# Fitting an antibody to an archaeal DUF1508 protein

The target, a DUF1508 family protein from Archaea: MEWHRRRDLEGGKELGVWLCQDETGTITEELYVESHEYRGDDFDTYTATPTGEWTHLGSFKTPKEAFAAAREHIDSTAGSLVTEP

The starting antibody Fv: VH: EVKLVESGPELKKPGETVKISCKASGFTFTDYDMNWVKQAPGKGLKWMGWIDTDTGKPTYADDFKGRFAFSLETSASTAYLQINNLKNEDTATYFCARSDVDGGPMDYWGQGTTLTVSS VL: DIVMTQAPATLSVTPGDRVSLSCRASQSIYNNLYWYQQKSHESPRLLLKYAKNPLSGIPSRFSGSGSGSDFTLTINSVEPEDVGMYYCQNDVNVLATFGGGTKLEIK

This is the structural model for those sequences.
């Protein structure tokens, strides 16, 4: 399983887009950081499956917090990228 | 003016420990993440990893999992690189470089810290 | 692991020449490609991000092209101050990987 940042798919409300691929290149999961400024400047982090099921990871007041949530999800689903001294 | 100022040159022996500092100014420290990049003499750039300046969580490149540790002193807007059990192959210039919260390139770099490890 | 290959290793030119530096990735990195310049005894300087976007203050003679796995940095009319190393870097898999660099020198 490998996460790829898809800056070519970002724009409008999507501040960050990542797609997770298996060893065959099949997309298994999607990850988004979105701006919802029209709803009081919240930033949201979501996952989705190829079958269209969405999971909300959180709403945040800053983009840094939303990107941190996305990073945590990537780390937990990429086979335990344990970062130790 | 955005600045990253690294600590001065180090001369060490194998087996010793070094701690390199990178002091940031001219921007909100926790709004950017800090990367470390190694450049051995006459060689290219090698990314060592980065540290989330808000959470303190480090990510290390595979070749730098083990003897290398990133840390922060947020109240001093300072990032640290510690190298334990120094080896001759650790002889290099070490750069700190910031990146944006959304990832991407390293837009401002420290001046580099030269480390020489010799018996 | 994504391998970044830069060519040529050394490029010897005359001031005013139009030159192109190649960067190839072992798999698609989309537009997650950044170009850096490192002059002798200096720290690297970010020139271009997202393959084609120059940073503020970068001379207009520098331009980037390409997408996917095949990228080019073009210097339209080389000046003596352009001497140095040029590195490409990707972070498509959240890990930064640099190419080996191209040395630009004046004949």
């Amino acid at each position: 399983m490998e996460w790829h940042r898809r800056r070519d798919l970002e724009g409008g409300k999507e501040l960050g887009v990542w797609l997770c691929q298996d060893e065959t290149g099949t997309i298994t999961e999607e990850l988004y950081v979105e701006s919802h400024e029209y709803r009081g400047d919240d930033f949201d982090t979501y996952t989705a499956t190829p079958t269209g099921e969405w999971t909300h990871l959180g709403s945040f007041k800053t983009p840094k917090e939303a990107f941190a949530a996305a990073r945590e999800h990537i780390d937990s689903t990429a086979g335990s990228l344990v970062t130790e001294p | 003016e955005v600045k990253l100022v690294e600590s001065g040159p180090e001369l060490k022996k194998p087996g010793e420990t070094v701690k390199i500092s990178c002091k940031a100014s001219g921007f909100t420290f926790t709004d950017y993440d800090m990367n470390w990049v190694k450049q051995a003499p006459g060689k290219g750039l090698k990314w060592m990893g980065w540290i989330d300046t808000d959470t303190g969580k480090p990510t290390y490149a595979d070749d730098f999992k083990g003897r290398f540790a990133f840390s922060l002193e947020t109240s001093a807007s300072t990032a640290y690189l510690q190298i334990n059990n120094l080896k001759n192959e650790d002889t290099a210039t070490y750069f700190c470089a910031r990146s944006d919260v959304d990832g991407g390139p390293m837009d401002y770099w420290g001046q580099g810290t030269t480390l020489t490890v010799s018996s | 692991d994504i391998v970044m290959t830069q060519a040529p290793a050394t490029l010897s030119v005359t001031p005013g020449d139009r030159v192109s530096l190649s960067c190839r990735a072992s798999q698609s990195i989309y537009n997650n490609l950044y170009w850096y310049q490192q002059k002798s005894h200096e720290s690297p300087r970010l020139l271009l991000k997202y393959a084609k976007n120059p940073l503020s203050g970068i001379p207009s003679r520098f331009s980037g092209s390409g997408s996917g796995s095949d990228f080019t940095l073009t210097i339209n009319s080389v000046e003596p101050e352009d001497v140095g190393m040029y590195y490409c870097q990707n972070d498509v898999n959240v890990l930064a990987t640099f190419g080996g660099g191209t040395k630009l020198e004046i004949k």

The site combines a basic stretch, including R5, R6 and R7, with a helical face bearing K64, F67 and R71. Initially, the light chain mostly meets the former and the heavy chain the latter. Binder residues carry the prefix H: or L:, numbered sequentially along each chain; unprefixed residues belong to the target. Nothing here was made or measured, so all structures and outcomes are predictions.

## Mutant 1

After Y to T at position L:30 and Y to W at L:34, does the binder bind more or less avidly? Much less avidly, the prediction says. L:Y30 normally rests against H4 and R6 and hydrogen-bonds to Q21, while L:Y34 hydrogen-bonds to R7. Both tyrosine hydroxyls go, and the mutant finds no reliable placement.

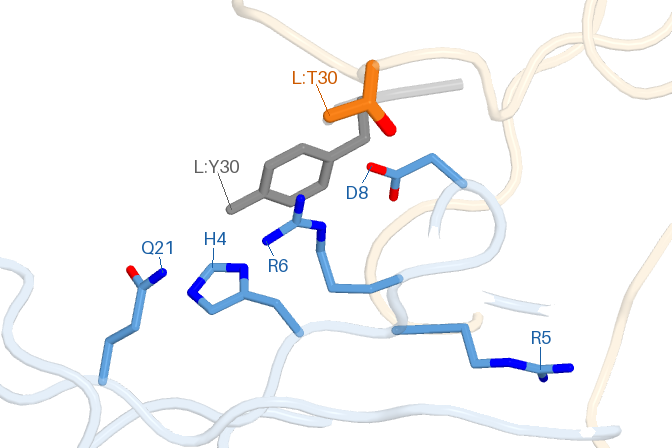
Y to T at L:30 near H4, R6 and Q21, with the old side chain gray, the new orange and target residues blue. In every panel, a dashed line is a polar contact in that particular model; the text counts only contacts that most of the models share.

## Mutant 2

Would D to Y at position H:102 and Y to L at L:30 be worth keeping? No, predicted binding declines sharply. H:D102 lies against F67 and hydrogen-bonds to R5 through its backbone. The mutant's position is uncertain, but removing an acid beside this basic stretch may hurt, as may losing L:Y30.

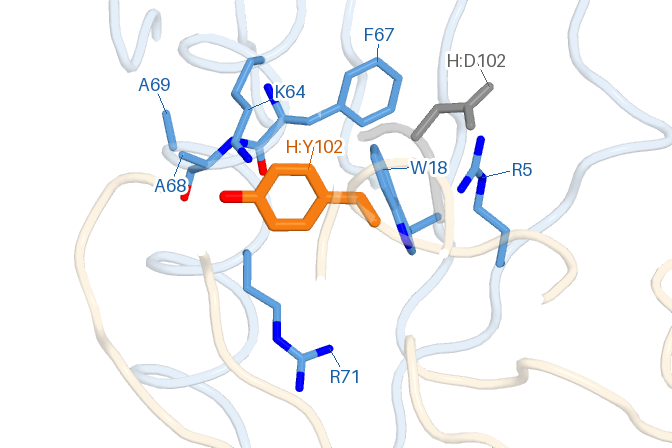
D to Y at H:102, overlaid on the earlier pose, near R5, F67 and R71.

## Mutant 3

Do D to K at position H:54, N to R at L:32, V to F at L:92 and V to K at L:94 improve binding, or are they a liability? They're a serious predicted liability. The original residues meet K64, R7, H4 and R71, respectively. No convincing complex emerges, plausibly because three new positive charges face basic partners.

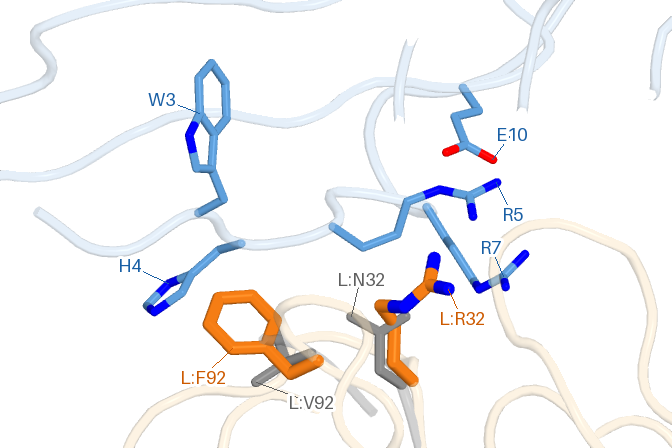
N to R at L:32 and V to F at L:92, overlaid on the earlier pose, near H4, R5 and R7.

## Mutant 4

With Y to R at position H:32 and P to A at H:58, is binding tighter or looser? Far looser, in the model. The originals only graze K64 and T83, respectively, so their contacts don't explain why the mutant has no settled pose.

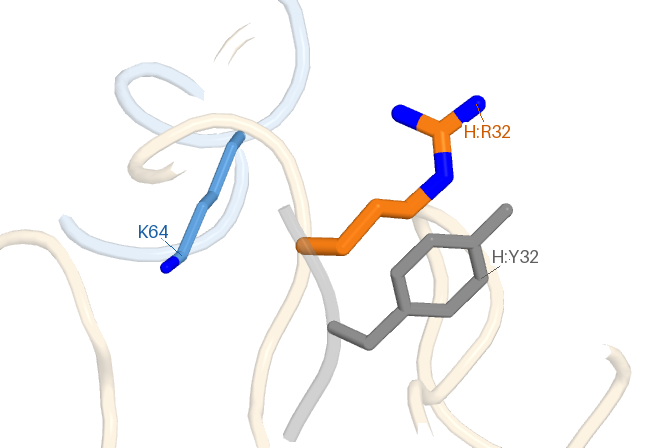
Y to R at H:32 beside K64.

## Mutant 5

Would D to E at position H:33 and N to S at L:31 be worth adopting? No, computed binding falls steeply. H:D33 forms a salt bridge with K64, and L:N31 brushes R7 and D8. Both replacements are conservative, yet the binder can't be placed reliably; the contacts offer no clear reason.

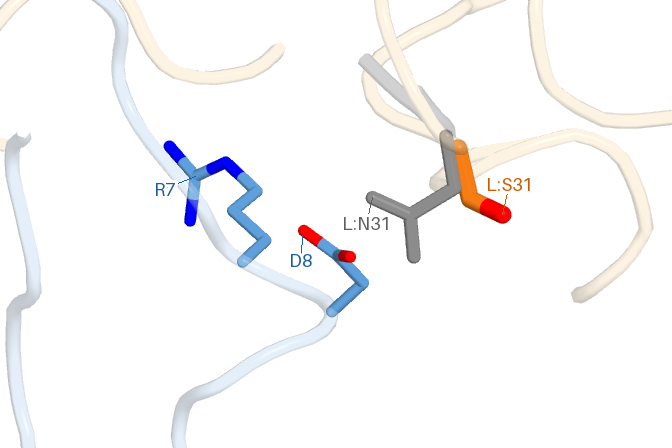
N to S at L:31, overlaid on the earlier pose, beside R7 and D8.

## Mutant 6

Do D to E at position H:31, D to A at H:54, Y to S at L:30 and Y to R at L:50 help or hurt? They're predicted to hurt badly, leaving the pose unresolved. Both aspartates sit near K64, and L:Y50 hydrogen-bonds to R7. Arginine might repel R7, while serine lacks the reach of L:Y30.

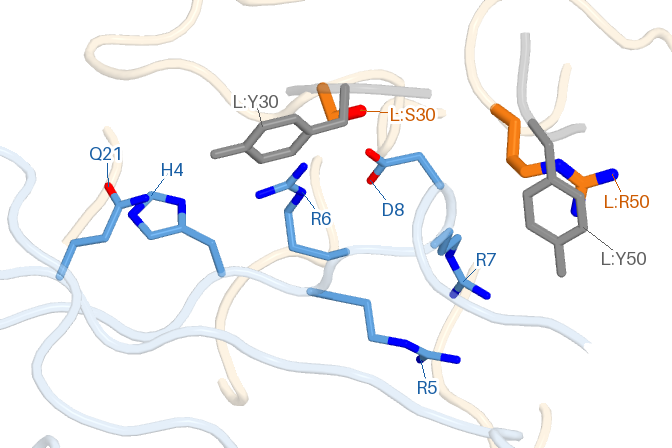
Y to S at L:30 and Y to R at L:50 near H4, R6, R7 and Q21.

## Mutant 7

After Y to S at position H:32, D to Y at H:52, D to N at H:102 and Y to T at L:30, is binding more or less avid? Much less, the model suggests. No dependable pose forms. Removing two acids, including H:D52 with its salt bridge to K64, could contribute, though L:Y30 disappears too.

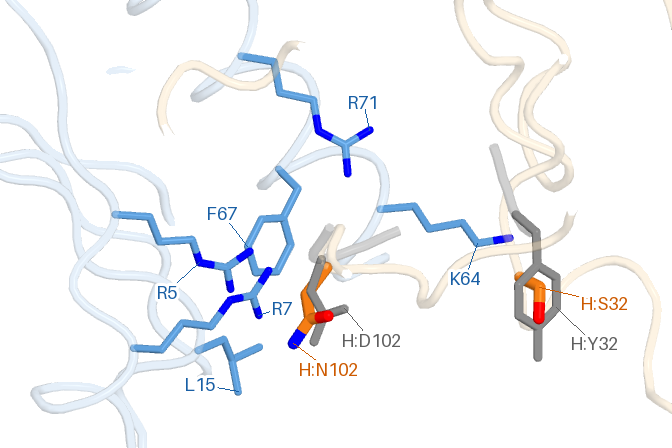
D to N at H:102 and Y to S at H:32 near R5, K64 and F67.

## Mutant 8

Would D to Y at position H:102 and Y to R at L:30 be worth keeping? No, predicted binding drops heavily. This differs from mutant 2 only at L:30, where arginine, facing R6, also yields no trustworthy complex. The starting sequence remains the best design so far.

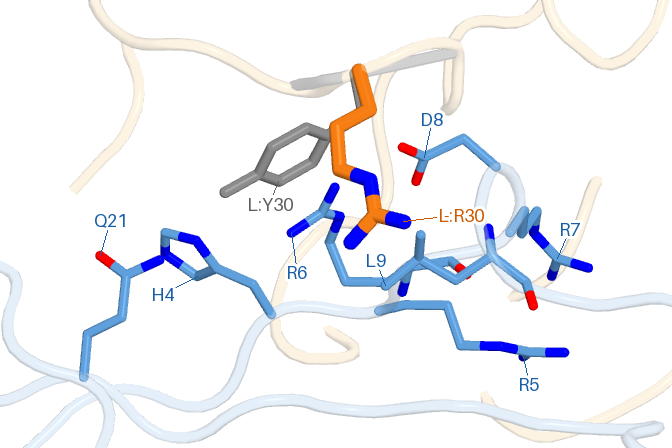
Y to R at L:30, overlaid on the earlier pose, near H4, R6 and Q21.

## Mutant 9

Do D to F at position H:54 and Y to L at L:50 improve binding, or are they a liability? They improve predicted binding. H:F54 extends the aspartate's contact with K64 to E65. L:L50 still leans on R7, without the tyrosine's hydrogen bond, and H:T30 loses its backbone bond to K64.

Long charged side chains have greasy stems, and covering them may outweigh those losses, though neither replacement is tried alone. Both carry forward in the new best design so far.

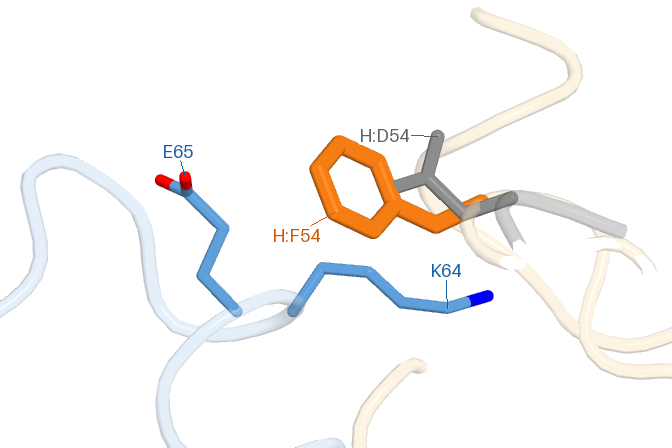
D to F at H:54 beside K64 and E65.

## Mutant 10

After Y to P at position L:30, Y to F at L:34, L to H at L:50 and V to M at L:92, does the binder hold more or less avidly? Far less avidly, by prediction. L:P30 touches D8 but abandons H4, R6 and Q21. L:F34 cannot hydrogen-bond to R7, and L:H50 only skims it. L:M92 keeps the backbone bond to R5 and adds contact with R6, apparently too little compensation.

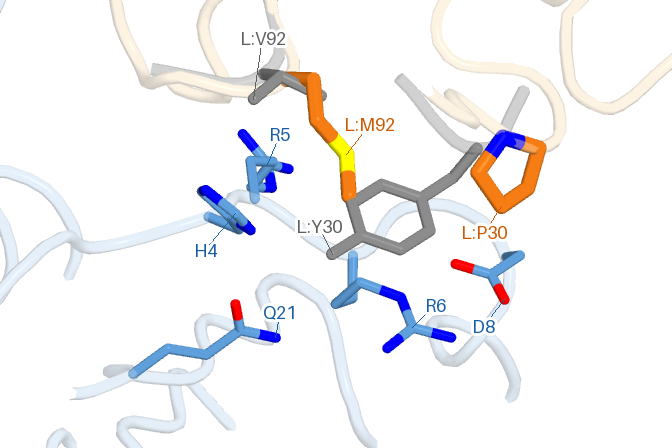
V to M at L:92 and Y to P at L:30 near H4, R5, R6 and D8.

## Mutant 11

Would D to M at position H:102, G to D at H:103, G to Y at H:104 and N to Q at L:32 be worth adopting? No, modelled binding declines. In the best design so far, H:D102 forms salt bridges with R5 and R7, despite lying near acidic E10. Methionine trades these for nonpolar contact with L15 and P63, probably a poor exchange. The glycines' replacements scarcely reach R7, while L:Q32 keeps the bond to R5's backbone and adds one with R7.

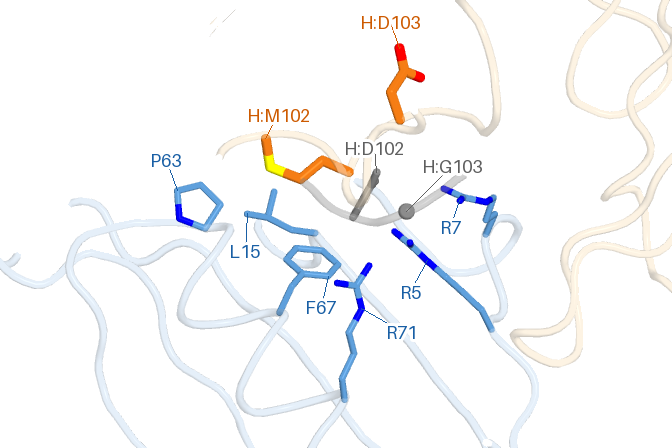
D to M at H:102 and G to D at H:103 near R5, R7, L15 and F67.

## Mutant 12

Do F to K at position H:54, N to L at L:31, N to R at L:32 and V to K at L:94 help or hurt? They hurt predicted binding severely, and no clear pose remains. As in mutant 3, new positive charges replace the residues facing K64 and R7, so repulsion is a reasonable suspect. The effect of L:L31, at a position beside D8, can't be separated out.

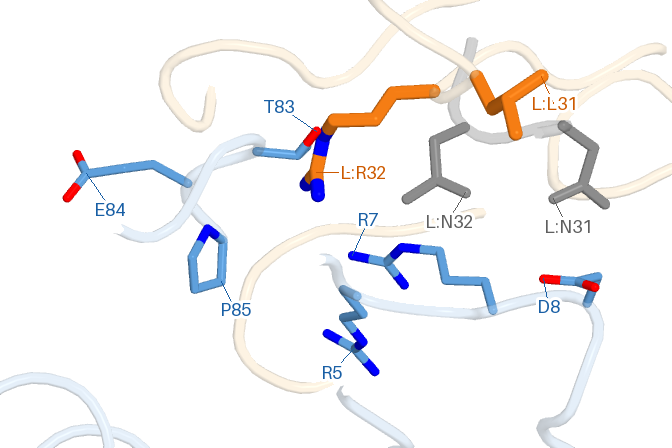
N to R at L:32 and N to L at L:31 near R5, R7 and D8.

## Mutant 13

With G to R at position H:104 and V to A at L:92, is binding tighter or looser? Much looser, in a prediction with no firm pose. H:G104 lies at the fringe of R7, where arginine may be too bulky or too positive. Alanine could retain L:V92's backbone bond to R5 but offers H4 less surface.

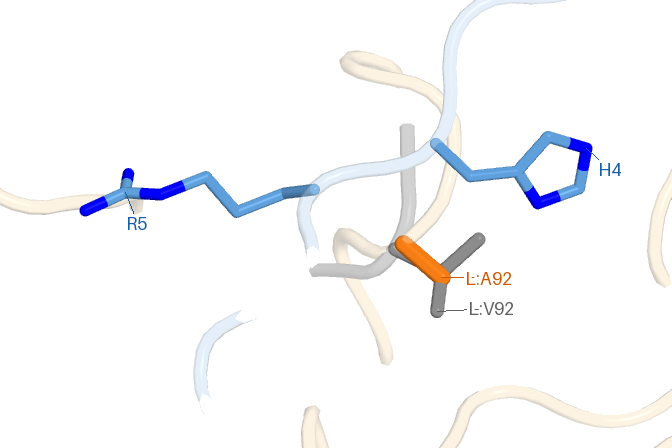
V to A at L:92 beside H4 and R5.

## Mutant 14

Would Y to H at position H:32, T to G at H:55, N to R at L:32 and L to F at L:50 be worth keeping? No, computed binding falls sharply and the placement becomes uncertain. The original heavy-chain residues only brush K64 and A68, but both light-chain positions border R7, which the larger replacements might crowd.

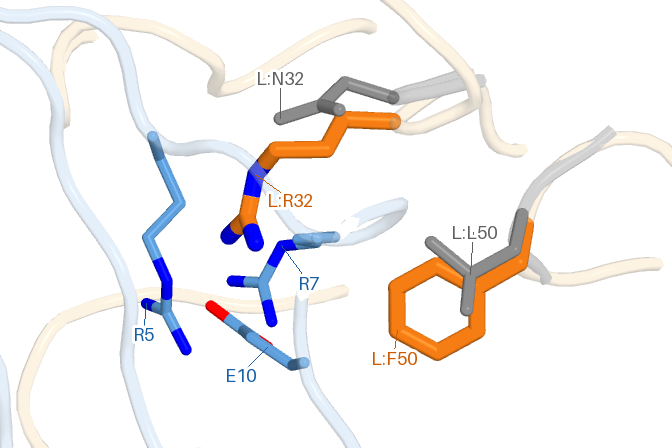
N to R at L:32 and L to F at L:50, overlaid on the earlier pose, near R5 and R7.

## Mutant 15

Do D to V at position H:33, V to F at H:101, N to L at L:31 and A to P at L:96 improve binding, or are they a liability? They improve it, according to the model. H:F101 keeps the valine's contacts with P63, K64 and F67, a patch plausibly suited to a ring, and adds a backbone hydrogen bond to R71. L:L31 stays against D8, and L:96 makes no lasting contact before or after.

H:V33 gives up salt bridges to K64 and R71, and H:D52 also releases K64, but H:D31 and H:T30 now engage that lysine. All four replacements carry forward, sharing the credit.

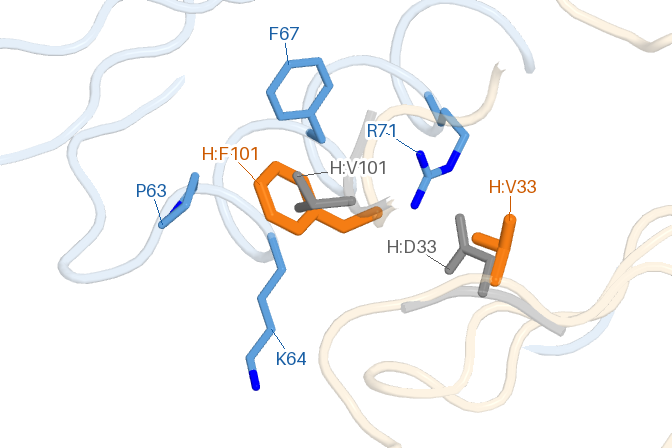
V to F at H:101 and D to V at H:33 near P63, K64, F67 and R71.

## Mutant 16

After V to D at position H:33 and V to T at L:94, is binding more or less avid? Less avid, the prediction indicates. H:D33 regains its salt bridge to R71, but H:K57 loses one to E72, and L:T94 drops the valine's faint contacts with W3, W18 and I74. Restoring a charge pair need not mean a net gain.

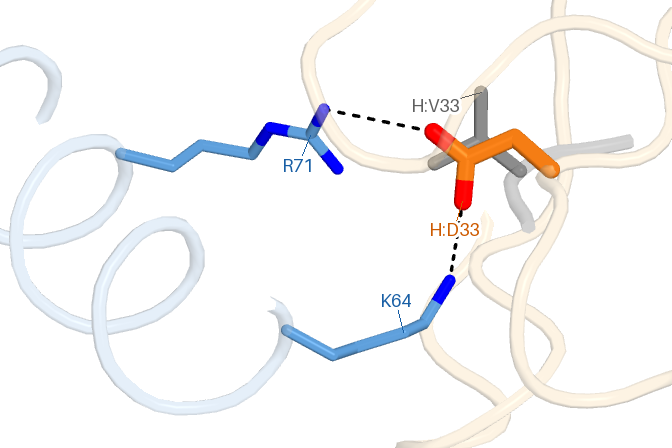
V to D at H:33 near K64 and R71.

## What this target wants

Mutant 15, which includes the replacements from mutant 9, is best overall. Its predicted binding is far better than the start's, with moderate confidence in the interface.

Its sequence: VH: EVKLVESGPELKKPGETVKISCKASGFTFTDYVMNWVKQAPGKGLKWMGWIDTFTGKPTYADDFKGRFAFSLETSASTAYLQINNLKNEDTATYFCARSDFDGGPMDYWGQGTTLTVSS VL: DIVMTQAPATLSVTPGDRVSLSCRASQSIYLNLYWYQQKSHESPRLLLKLAKNPLSGIPSRFSGSGSGSDFTLTINSVEPEDVGMYYCQNDVNVLPTFGGGTKLEIK

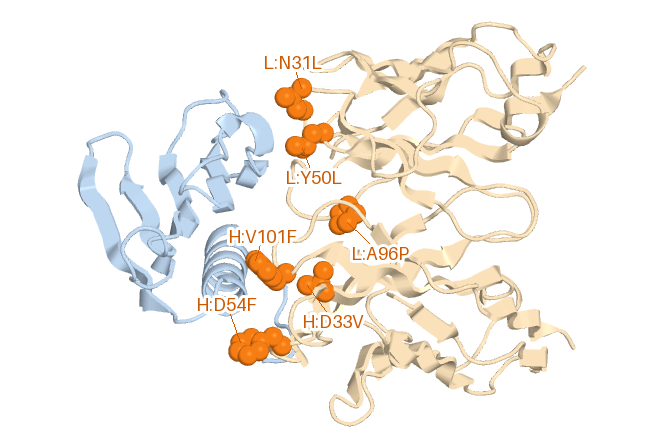
The final complex, target pale blue and binder pale orange, with side chains changed from the start as orange spheres.

The predictions favor acids facing the target's basic residues: H:D102 at R5, L:D91 at R7, H:D31 at K64 and H:D52 at R71. H:K57 answers acidic E72 and D75. They also favor aromatic rings at H:54 and H:101 around K64, and leucines at L:31 and L:50 beside D8 and R7.

Keep tyrosine at L:30 and L:34 for hydrogen bonding, and compact L:N32 and L:V92 along R5's backbone. Avoid removing the acid at H:102 or adding positive charge near R7 and K64. Because replacements always came in groups, these preferences are inferences, strongest where the pattern repeats, as at L:30, L:32 and H:102.